# Sequence edits at the interface between a minibinder and replication factor A protein 3

The starting design was a 92-residue minibinder that met its target mainly through its first strand, with further contacts from one helix. The target was replication factor A protein 3 from Marasmiaceae; in well-studied organisms this protein is the smallest subunit of the complex that coats single-stranded DNA. No laboratory data were used: the structures and the binding outcomes alike are computational predictions.

Target sequence: MDDKSPPVNSSMLPKFLGKKVRLTCKVINVNEQASRATVQASDGGDVVVQFYGDLEIKNTFIEVVGTVVDETTIKHEATINLGDELGM

Starting design, the first reference: SPPPPAKQRNRAIADGKLVVIDREYVRDDRARVVVTREGRETRATVRLLDGGRSLVVVAERPFSPAVIEAVEFAVRDYYGVSGAVVRFEFNQ

In the modelled complex, strand 1 of the binder ran along target residues Ile28 to Gln33. Binder Lys7 packed against target Glu32 and paired with Gln33, backbone to backbone. Binder Arg9 and Arg11 made the same kind of pairing with Glu32 and Val30. The Arg11 side chain also formed a salt bridge with Glu32 and a hydrogen bond to the backbone of Leu55. Binder Asn10 hydrogen-bonded to target Asn29, and binder Ile13 packed on Ile57 and Thr60. From strand 2, binder Arg23 hydrogen-bonded to Gln33. On the helix, binder Phe73 covered Ile28, Asn29 and Thr38, while Asp77 bonded to Asn31 and formed a salt bridge with Arg36.

Each mutant below was made from the reference of the moment and compared with it.

1. Mutant Q8E changed one residue in strand 1. The outcome was a large predicted loss, and the reference stayed as it was. Binder Gln8 had only grazed target Gln33, yet with glutamate in its place the model no longer gave a dependable placement on the target. The edit swapped a neutral amide for an acid of similar size, so the likely problem is the new negative charge, close to a stretch of target that includes the acidic Glu32.

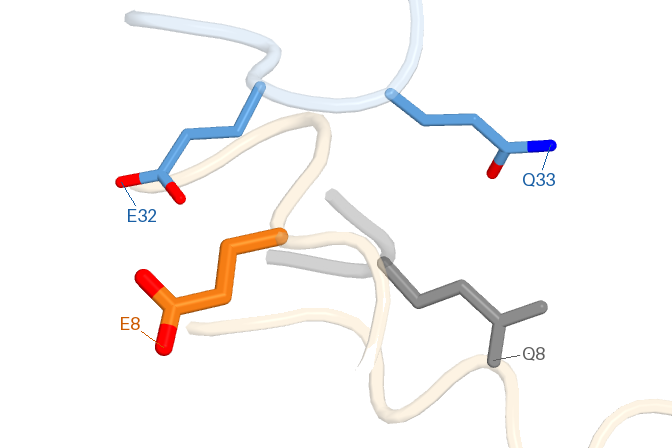
Close-up of Q8E with target residues Glu32 and Gln33; the old side chain is gray, the new one orange and the target's residues blue. Dashes in these pictures mark polar contacts in a single prediction; the discussion ignores those that don't recur across predictions.

2. Mutant K7F put an aromatic ring at the outer end of strand 1. There was no real predicted change, and the reference was kept. Binder Lys7 had packed on target Glu32 and paired with Gln33 through the backbone; Phe7 kept only a slight touch on Gln33. In exchange, the backbone of binder Arg9 gained a hydrogen bond to Gln33. That new bond may have offset what was lost at position 7, where neither the positive charge nor the ring seemed decisive.

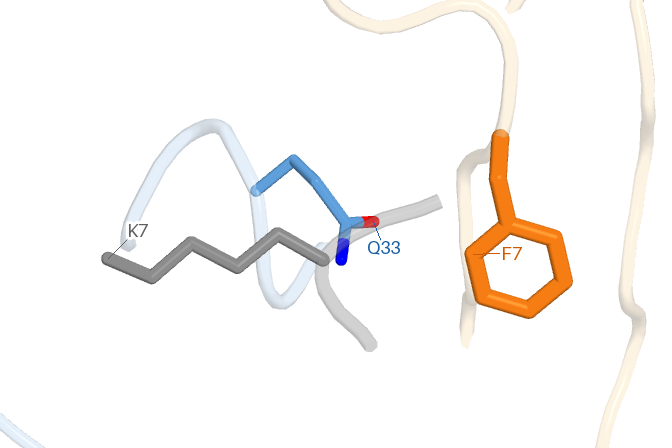
Close-up of K7F with target residue Gln33.

3. Mutant A6G, Q8D combined an edit in the loop before strand 1 with one in the strand itself. A large predicted loss followed, leaving the reference in place. Binder Ala6 had no steady contact with the target, and Gln8 only brushed Gln33. The mutant's position on the target could not be modelled reliably. Aspartate at position 8 again replaced a neutral amide with a negative charge, which may be unwelcome here, but the two edits were not separated.

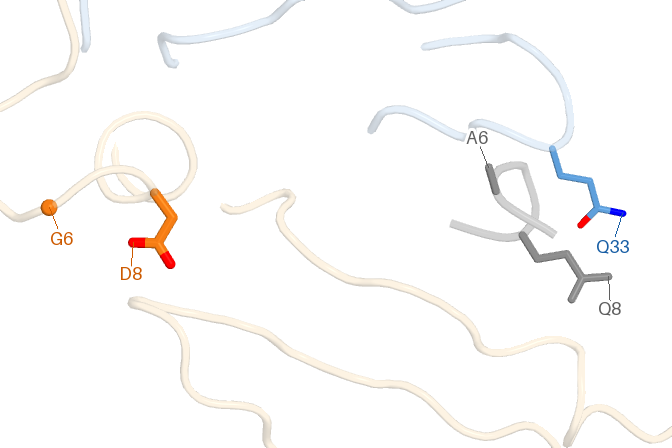
Close-up of Q8D and A6G with target residue Gln33.

4. Mutant N10I, A74I placed isoleucine at two sites, one in strand 1 and one on the helix. The prediction was a large loss, so neither edit was carried forward. Binder Asn10 had packed on target Asn29 and hydrogen-bonded to it; Ala74 had touched the same residue lightly. No trustworthy arrangement of the mutant emerged. Isoleucine cannot make a side-chain hydrogen bond, a plausible handicap opposite a polar asparagine, though the added bulk at position 74 could equally have contributed.

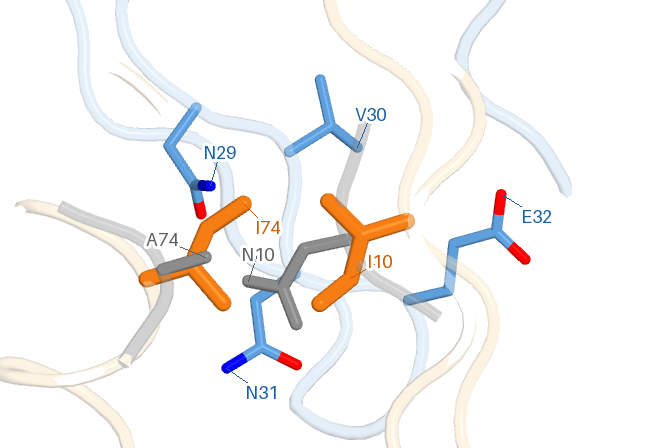
Close-up of N10I and A74I with target residues Asn29, Val30, Asn31 and Glu32.

5. Mutant V26E, V56R introduced charged residues in strands 2 and 5. This was a large predicted gain, and the mutant became the new reference. Neither position had a steady contact with the target, before or after. Elsewhere, the backbone of binder Arg9 gained a hydrogen bond to target Gln33, and Arg11 gained a salt bridge with Asp54. Because the edited residues do not reach the target, any benefit was probably indirect; the contacts do not show how it arose, or which edit mattered.

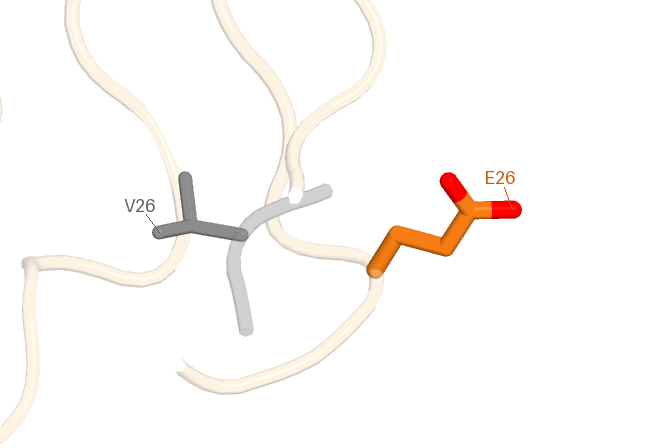
Close-up of V26E; no target residue is close enough to be drawn.

6. Mutant A12V, F73W enlarged two side chains, one in strand 1 and one on the helix. It brought a plain predicted loss, and the reference stood. Contact had, if anything, increased: binder Val12 packed on target Ile28, which Ala12 had only grazed, and Trp73 covered the same Ile28, Asn29 and Thr38 as Phe73. Binder Ile13 also picked up packing on Lys58. The listed contacts therefore do not account for the loss; one possibility is that the extra bulk fitted less comfortably.

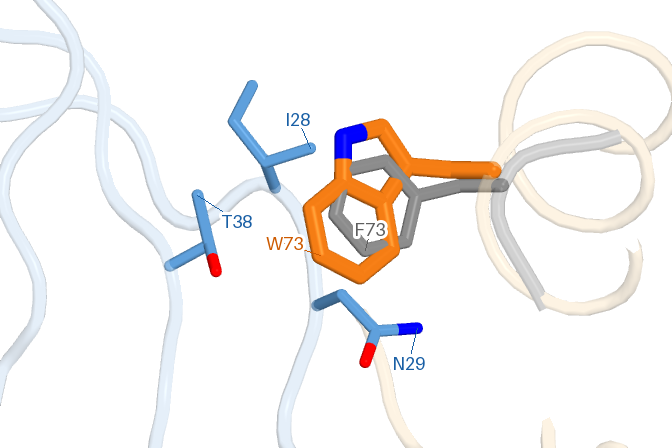
Close-up of F73W with target residues Ile28, Asn29 and Thr38.

7. Mutant K7R, G16D altered the start of strand 1 and the loop that follows it. Its predicted loss was large, and the reference did not change. At position 7, arginine touched target Gln33 as lightly as lysine had. At position 16, glycine had only skimmed target Asp84, whereas the new aspartate packed against it, bringing two negative charges together. That repulsion is the likelier cause, since position 7 looked much the same, but the edits were tested only as a pair.

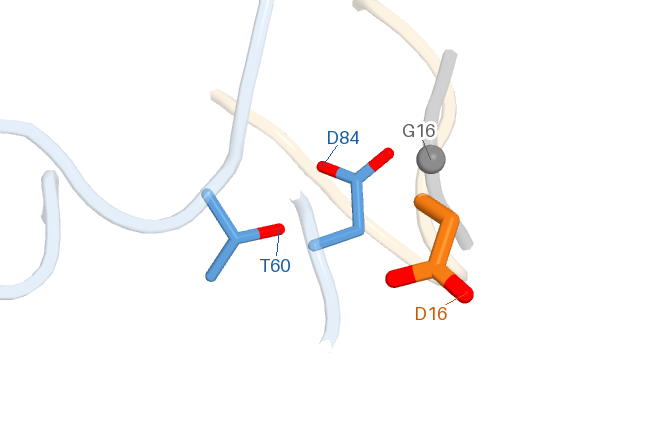
Close-up of G16D with target residues Thr60 and Asp84.

8. Mutant R11Y, F73S replaced a strand 1 arginine and a helix phenylalanine. A large predicted loss resulted; the reference was retained. Binder Arg11 had been the busiest residue in the interface, with salt bridges to target Glu32 and Asp54 and a side-chain hydrogen bond to the backbone of Leu55. Phe73 had packed on Ile28, Asn29 and Thr38. The mutant had no reliable modelled position. Tyrosine has no positive charge to offer the acids, and serine has far less surface than phenylalanine; either change could have been costly.

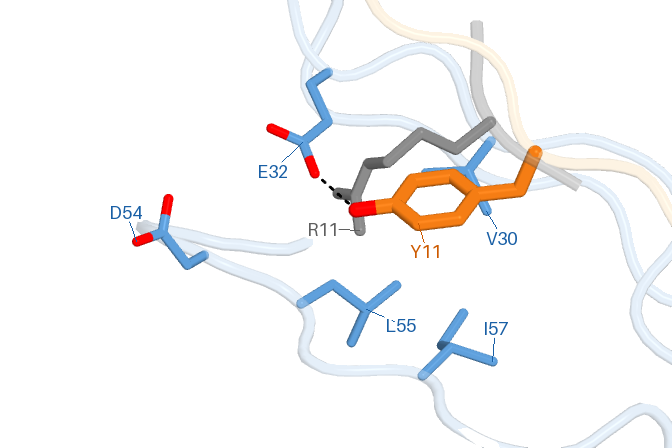
Close-up of R11Y with target residues Val30, Glu32, Asp54, Leu55 and Ile57.

9. Mutant N10R exchanged a short amide in strand 1 for a long, positively charged side chain. Predicted binding suffered a large loss, and asparagine remained in the reference. Asn10 had packed on target Asn29 and hydrogen-bonded to it. With arginine there, the model could not settle the binder on the target. Arginine can still form hydrogen bonds, so polarity alone was evidently not enough; its greater length or its charge probably suited this spot poorly.

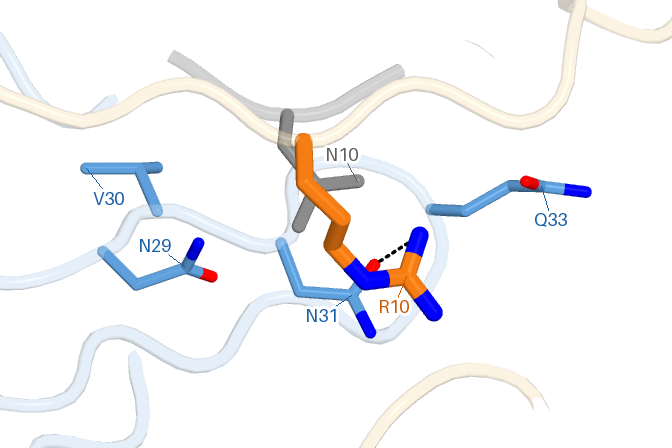
Close-up of N10R with target residues Asn29, Val30, Asn31 and Gln33.

10. Mutant A12L, A74H enlarged two alanines, one in strand 1 and one on the helix. Once more the predicted loss was large, and both alanines stayed in the reference. Binder Ala12 had made light contact with target Ile28, while Ala74 had no steady partner. The mutant could not be placed with any assurance. Both new side chains are much bigger than alanine, so crowding is a reasonable suspicion, but the pair does not reveal which site was responsible.

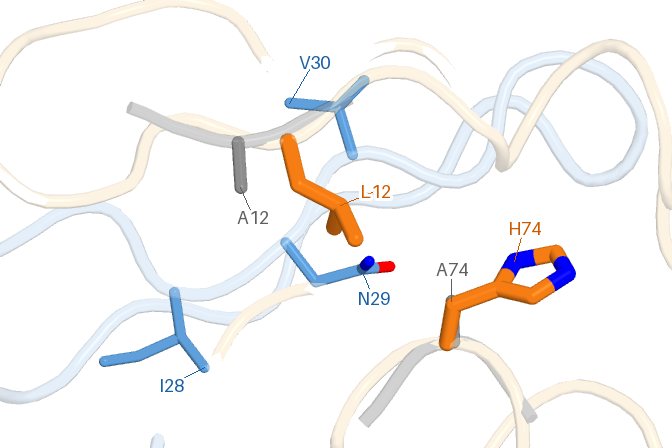
Close-up of A12L and A74H with target residues Ile28, Asn29 and Val30.

11. Mutant R9F, F73P changed an arginine in strand 1 and the phenylalanine on the helix. This too was a large predicted loss, with no change of reference. Binder Arg9 had packed on target Glu32 while its backbone bonded to Glu32 and Gln33; Phe73 had covered Ile28, Asn29 and Thr38. All of this became uncertain in the mutant. Phenylalanine lacks the positive charge that suits Glu32, and proline is known to disrupt helices, so both edits are suspects.

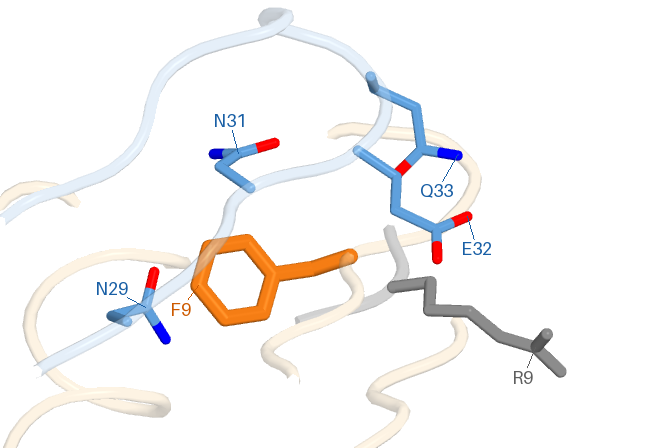
Close-up of R9F with target residues Asn29, Asn31, Glu32 and Gln33.

12. Mutant R9M, I13F altered two strand 1 residues. A large loss was predicted, and the reference held. Binder Arg9 had the contacts with Glu32 and Gln33 just described, and Ile13 had packed on target Ile57, Asn59 and Thr60. No dependable pose was found for the mutant. Methionine, like phenylalanine before it, gives up the charge opposite Glu32. Phenylalanine at position 13 is greasy enough for Ile57 but larger than isoleucine. The blame cannot be divided.

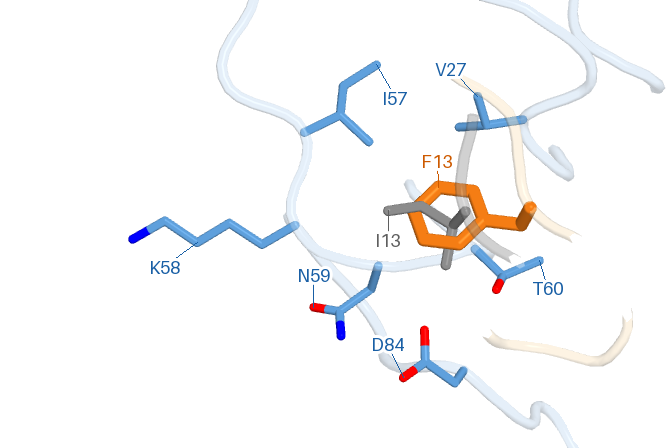
Close-up of I13F with target residues Val27, Ile57, Lys58, Asn59, Thr60 and Asp84.

13. Mutant N10D, R47E placed acids in strand 1 and strand 4. It showed a plain predicted gain and became the new reference. Binder Asp10 kept the hydrogen bond to target Asn29 and packed on Asn31 as well as Asn29. Position 47 had no steady target contact with either residue, and the salt bridge between binder Arg11 and target Asp54 disappeared. Aspartate is as short as asparagine and still polar, which probably let it fit among the target's asparagines, though R47E may have contributed.

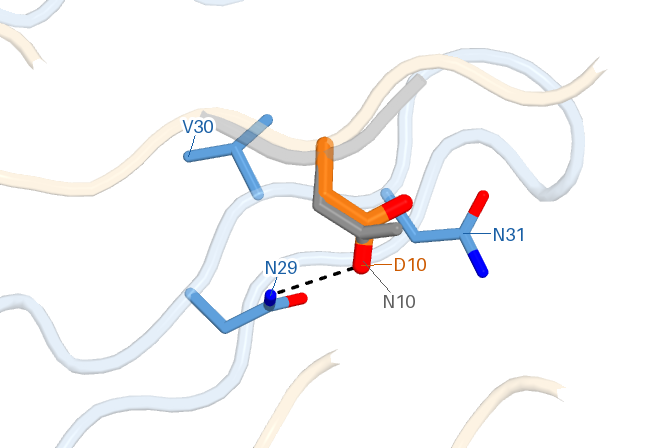
Close-up of N10D with target residues Asn29, Val30 and Asn31.

14. Mutant Q8L, G16N changed strand 1 and the loop after it. The result was a large predicted loss, and the reference was unchanged. In this reference, binder Gln8 packed on target Asn31, and Gly16 lightly touched Asp84. The mutant's placement was too uncertain to interpret. Leucine is similar in size to glutamine but has no polar group for Asn31, while asparagine adds bulk where glycine had none. Either could have done the damage.

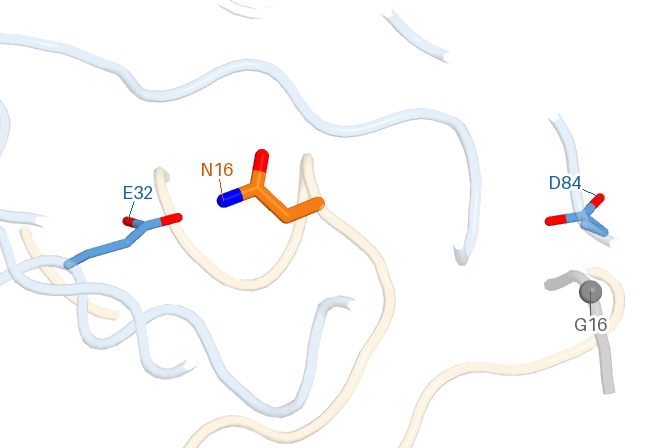
Close-up of G16N with target residues Glu32 and Asp84.

15. Mutant R11I tested position 11 by itself. The predicted loss was large, so arginine stayed in the reference. Binder Arg11 had packed on target Val30 and Glu32, formed a salt bridge with Glu32, and reached the backbone of Leu55 with a side-chain hydrogen bond. Isoleucine can pack but can make neither of those polar contacts, which probably explains why the modelled complex lost its definition.

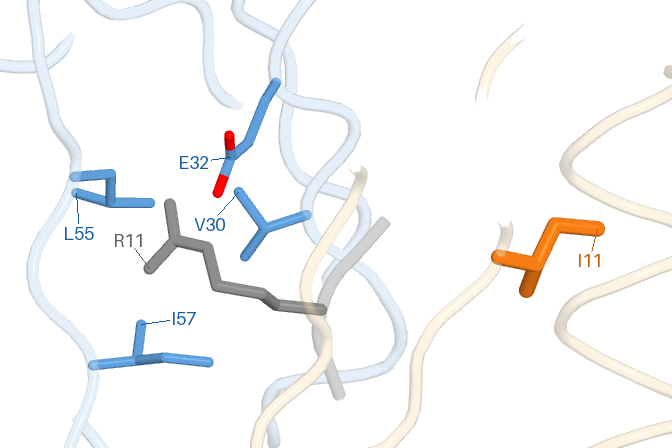
Close-up of R11I with target residues Val30, Glu32, Leu55 and Ile57.

16. Mutant G16A made the smallest possible addition to the loop glycine. Even so, a large loss was predicted, and the reference kept its glycine. Gly16 had only a faint contact with target Asp84, and the mutant could not be positioned convincingly. Alanine brings no charge, so repulsion cannot be the reason here; the loop may simply have no room for a side chain, or may need glycine's flexibility.

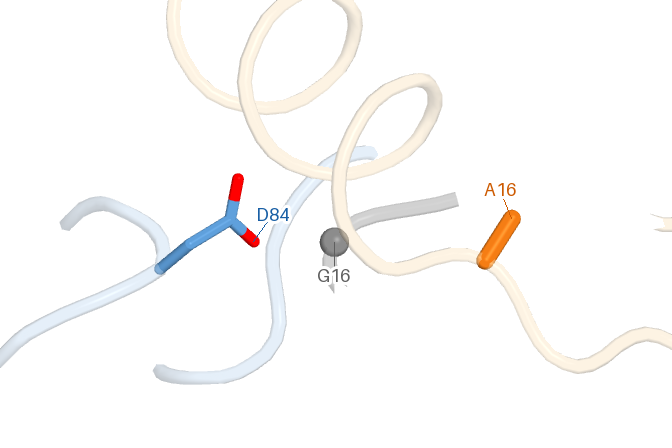
Close-up of G16A with target residue Asp84.

17. Mutant R23I replaced a charged residue in strand 2 with a hydrophobic one. It gave a plain predicted gain and became the reference. In the starting design, binder Arg23 had hydrogen-bonded to target Gln33, but by this stage it had no steady contact with the target, and neither did Ile23. The contacts therefore offer no explanation; an effect within the binder itself is possible.

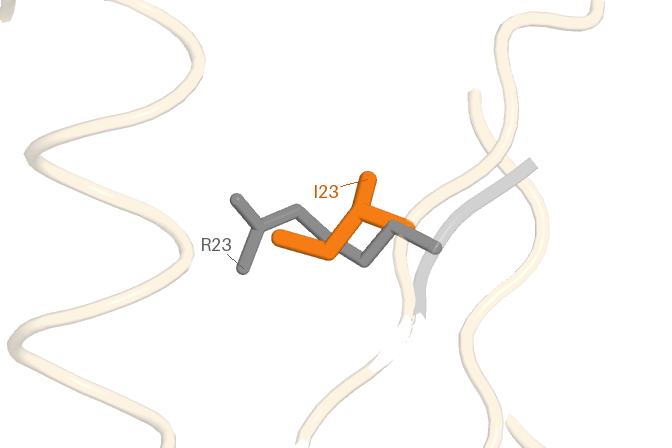
Close-up of R23I; no target residue is close enough to be drawn.

The last reference was the best design overall, with a large predicted gain over the start. It carried V26E, V56R, N10D, R47E and R23I.

Final design: SPPPPAKQRDRAIADGKLVVIDIEYERDDRARVVVTREGRETRATVELLDGGRSLRVVAERPFSPAVIEAVEFAVRDYYGVSGAVVRFEFNQ

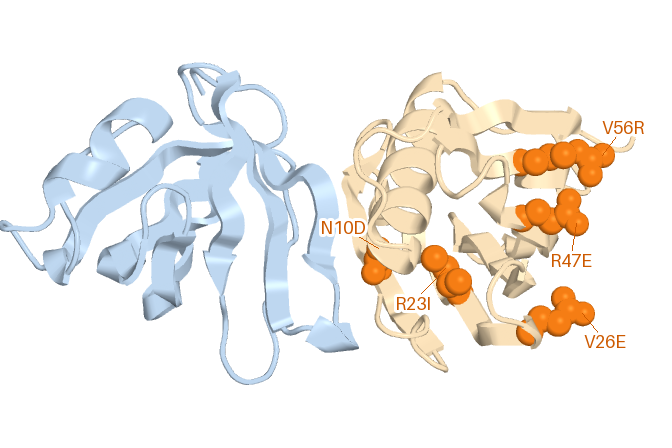
The whole final complex, with the target pale blue, the binder pale orange and the side chains that differ from the start shown as orange spheres.

For this target, the predictions favor a binder strand laid along Ile28 to Gln33, with a helix beside it. Position 11 has the clearest requirement: a long, positive side chain that can meet Glu32 and the backbone of Leu55. Position 8 favors a neutral amide; glutamate alone was costly there, and aspartate and leucine failed in company. Position 10 favors a short polar side chain. Arginine alone did badly there, and aspartate did well, though alongside R47E.

Other preferences are less certain. Arginine at 9, isoleucine at 13 and phenylalanine at 73 make sensible contacts, but their replacements were tried only in pairs. The same doubt applies to keeping alanine at 12 and 74. Position 7 looks more tolerant, since phenylalanine cost nothing there. Asp77, which meets Asn31 and Arg36, was never varied.

The predictions advise against any side chain at position 16, added negative charge at position 8, and the loss of Arg11. They also suggest looking beyond the interface, because R23I and the pair V26E and V56R brought predicted gains without touching the target.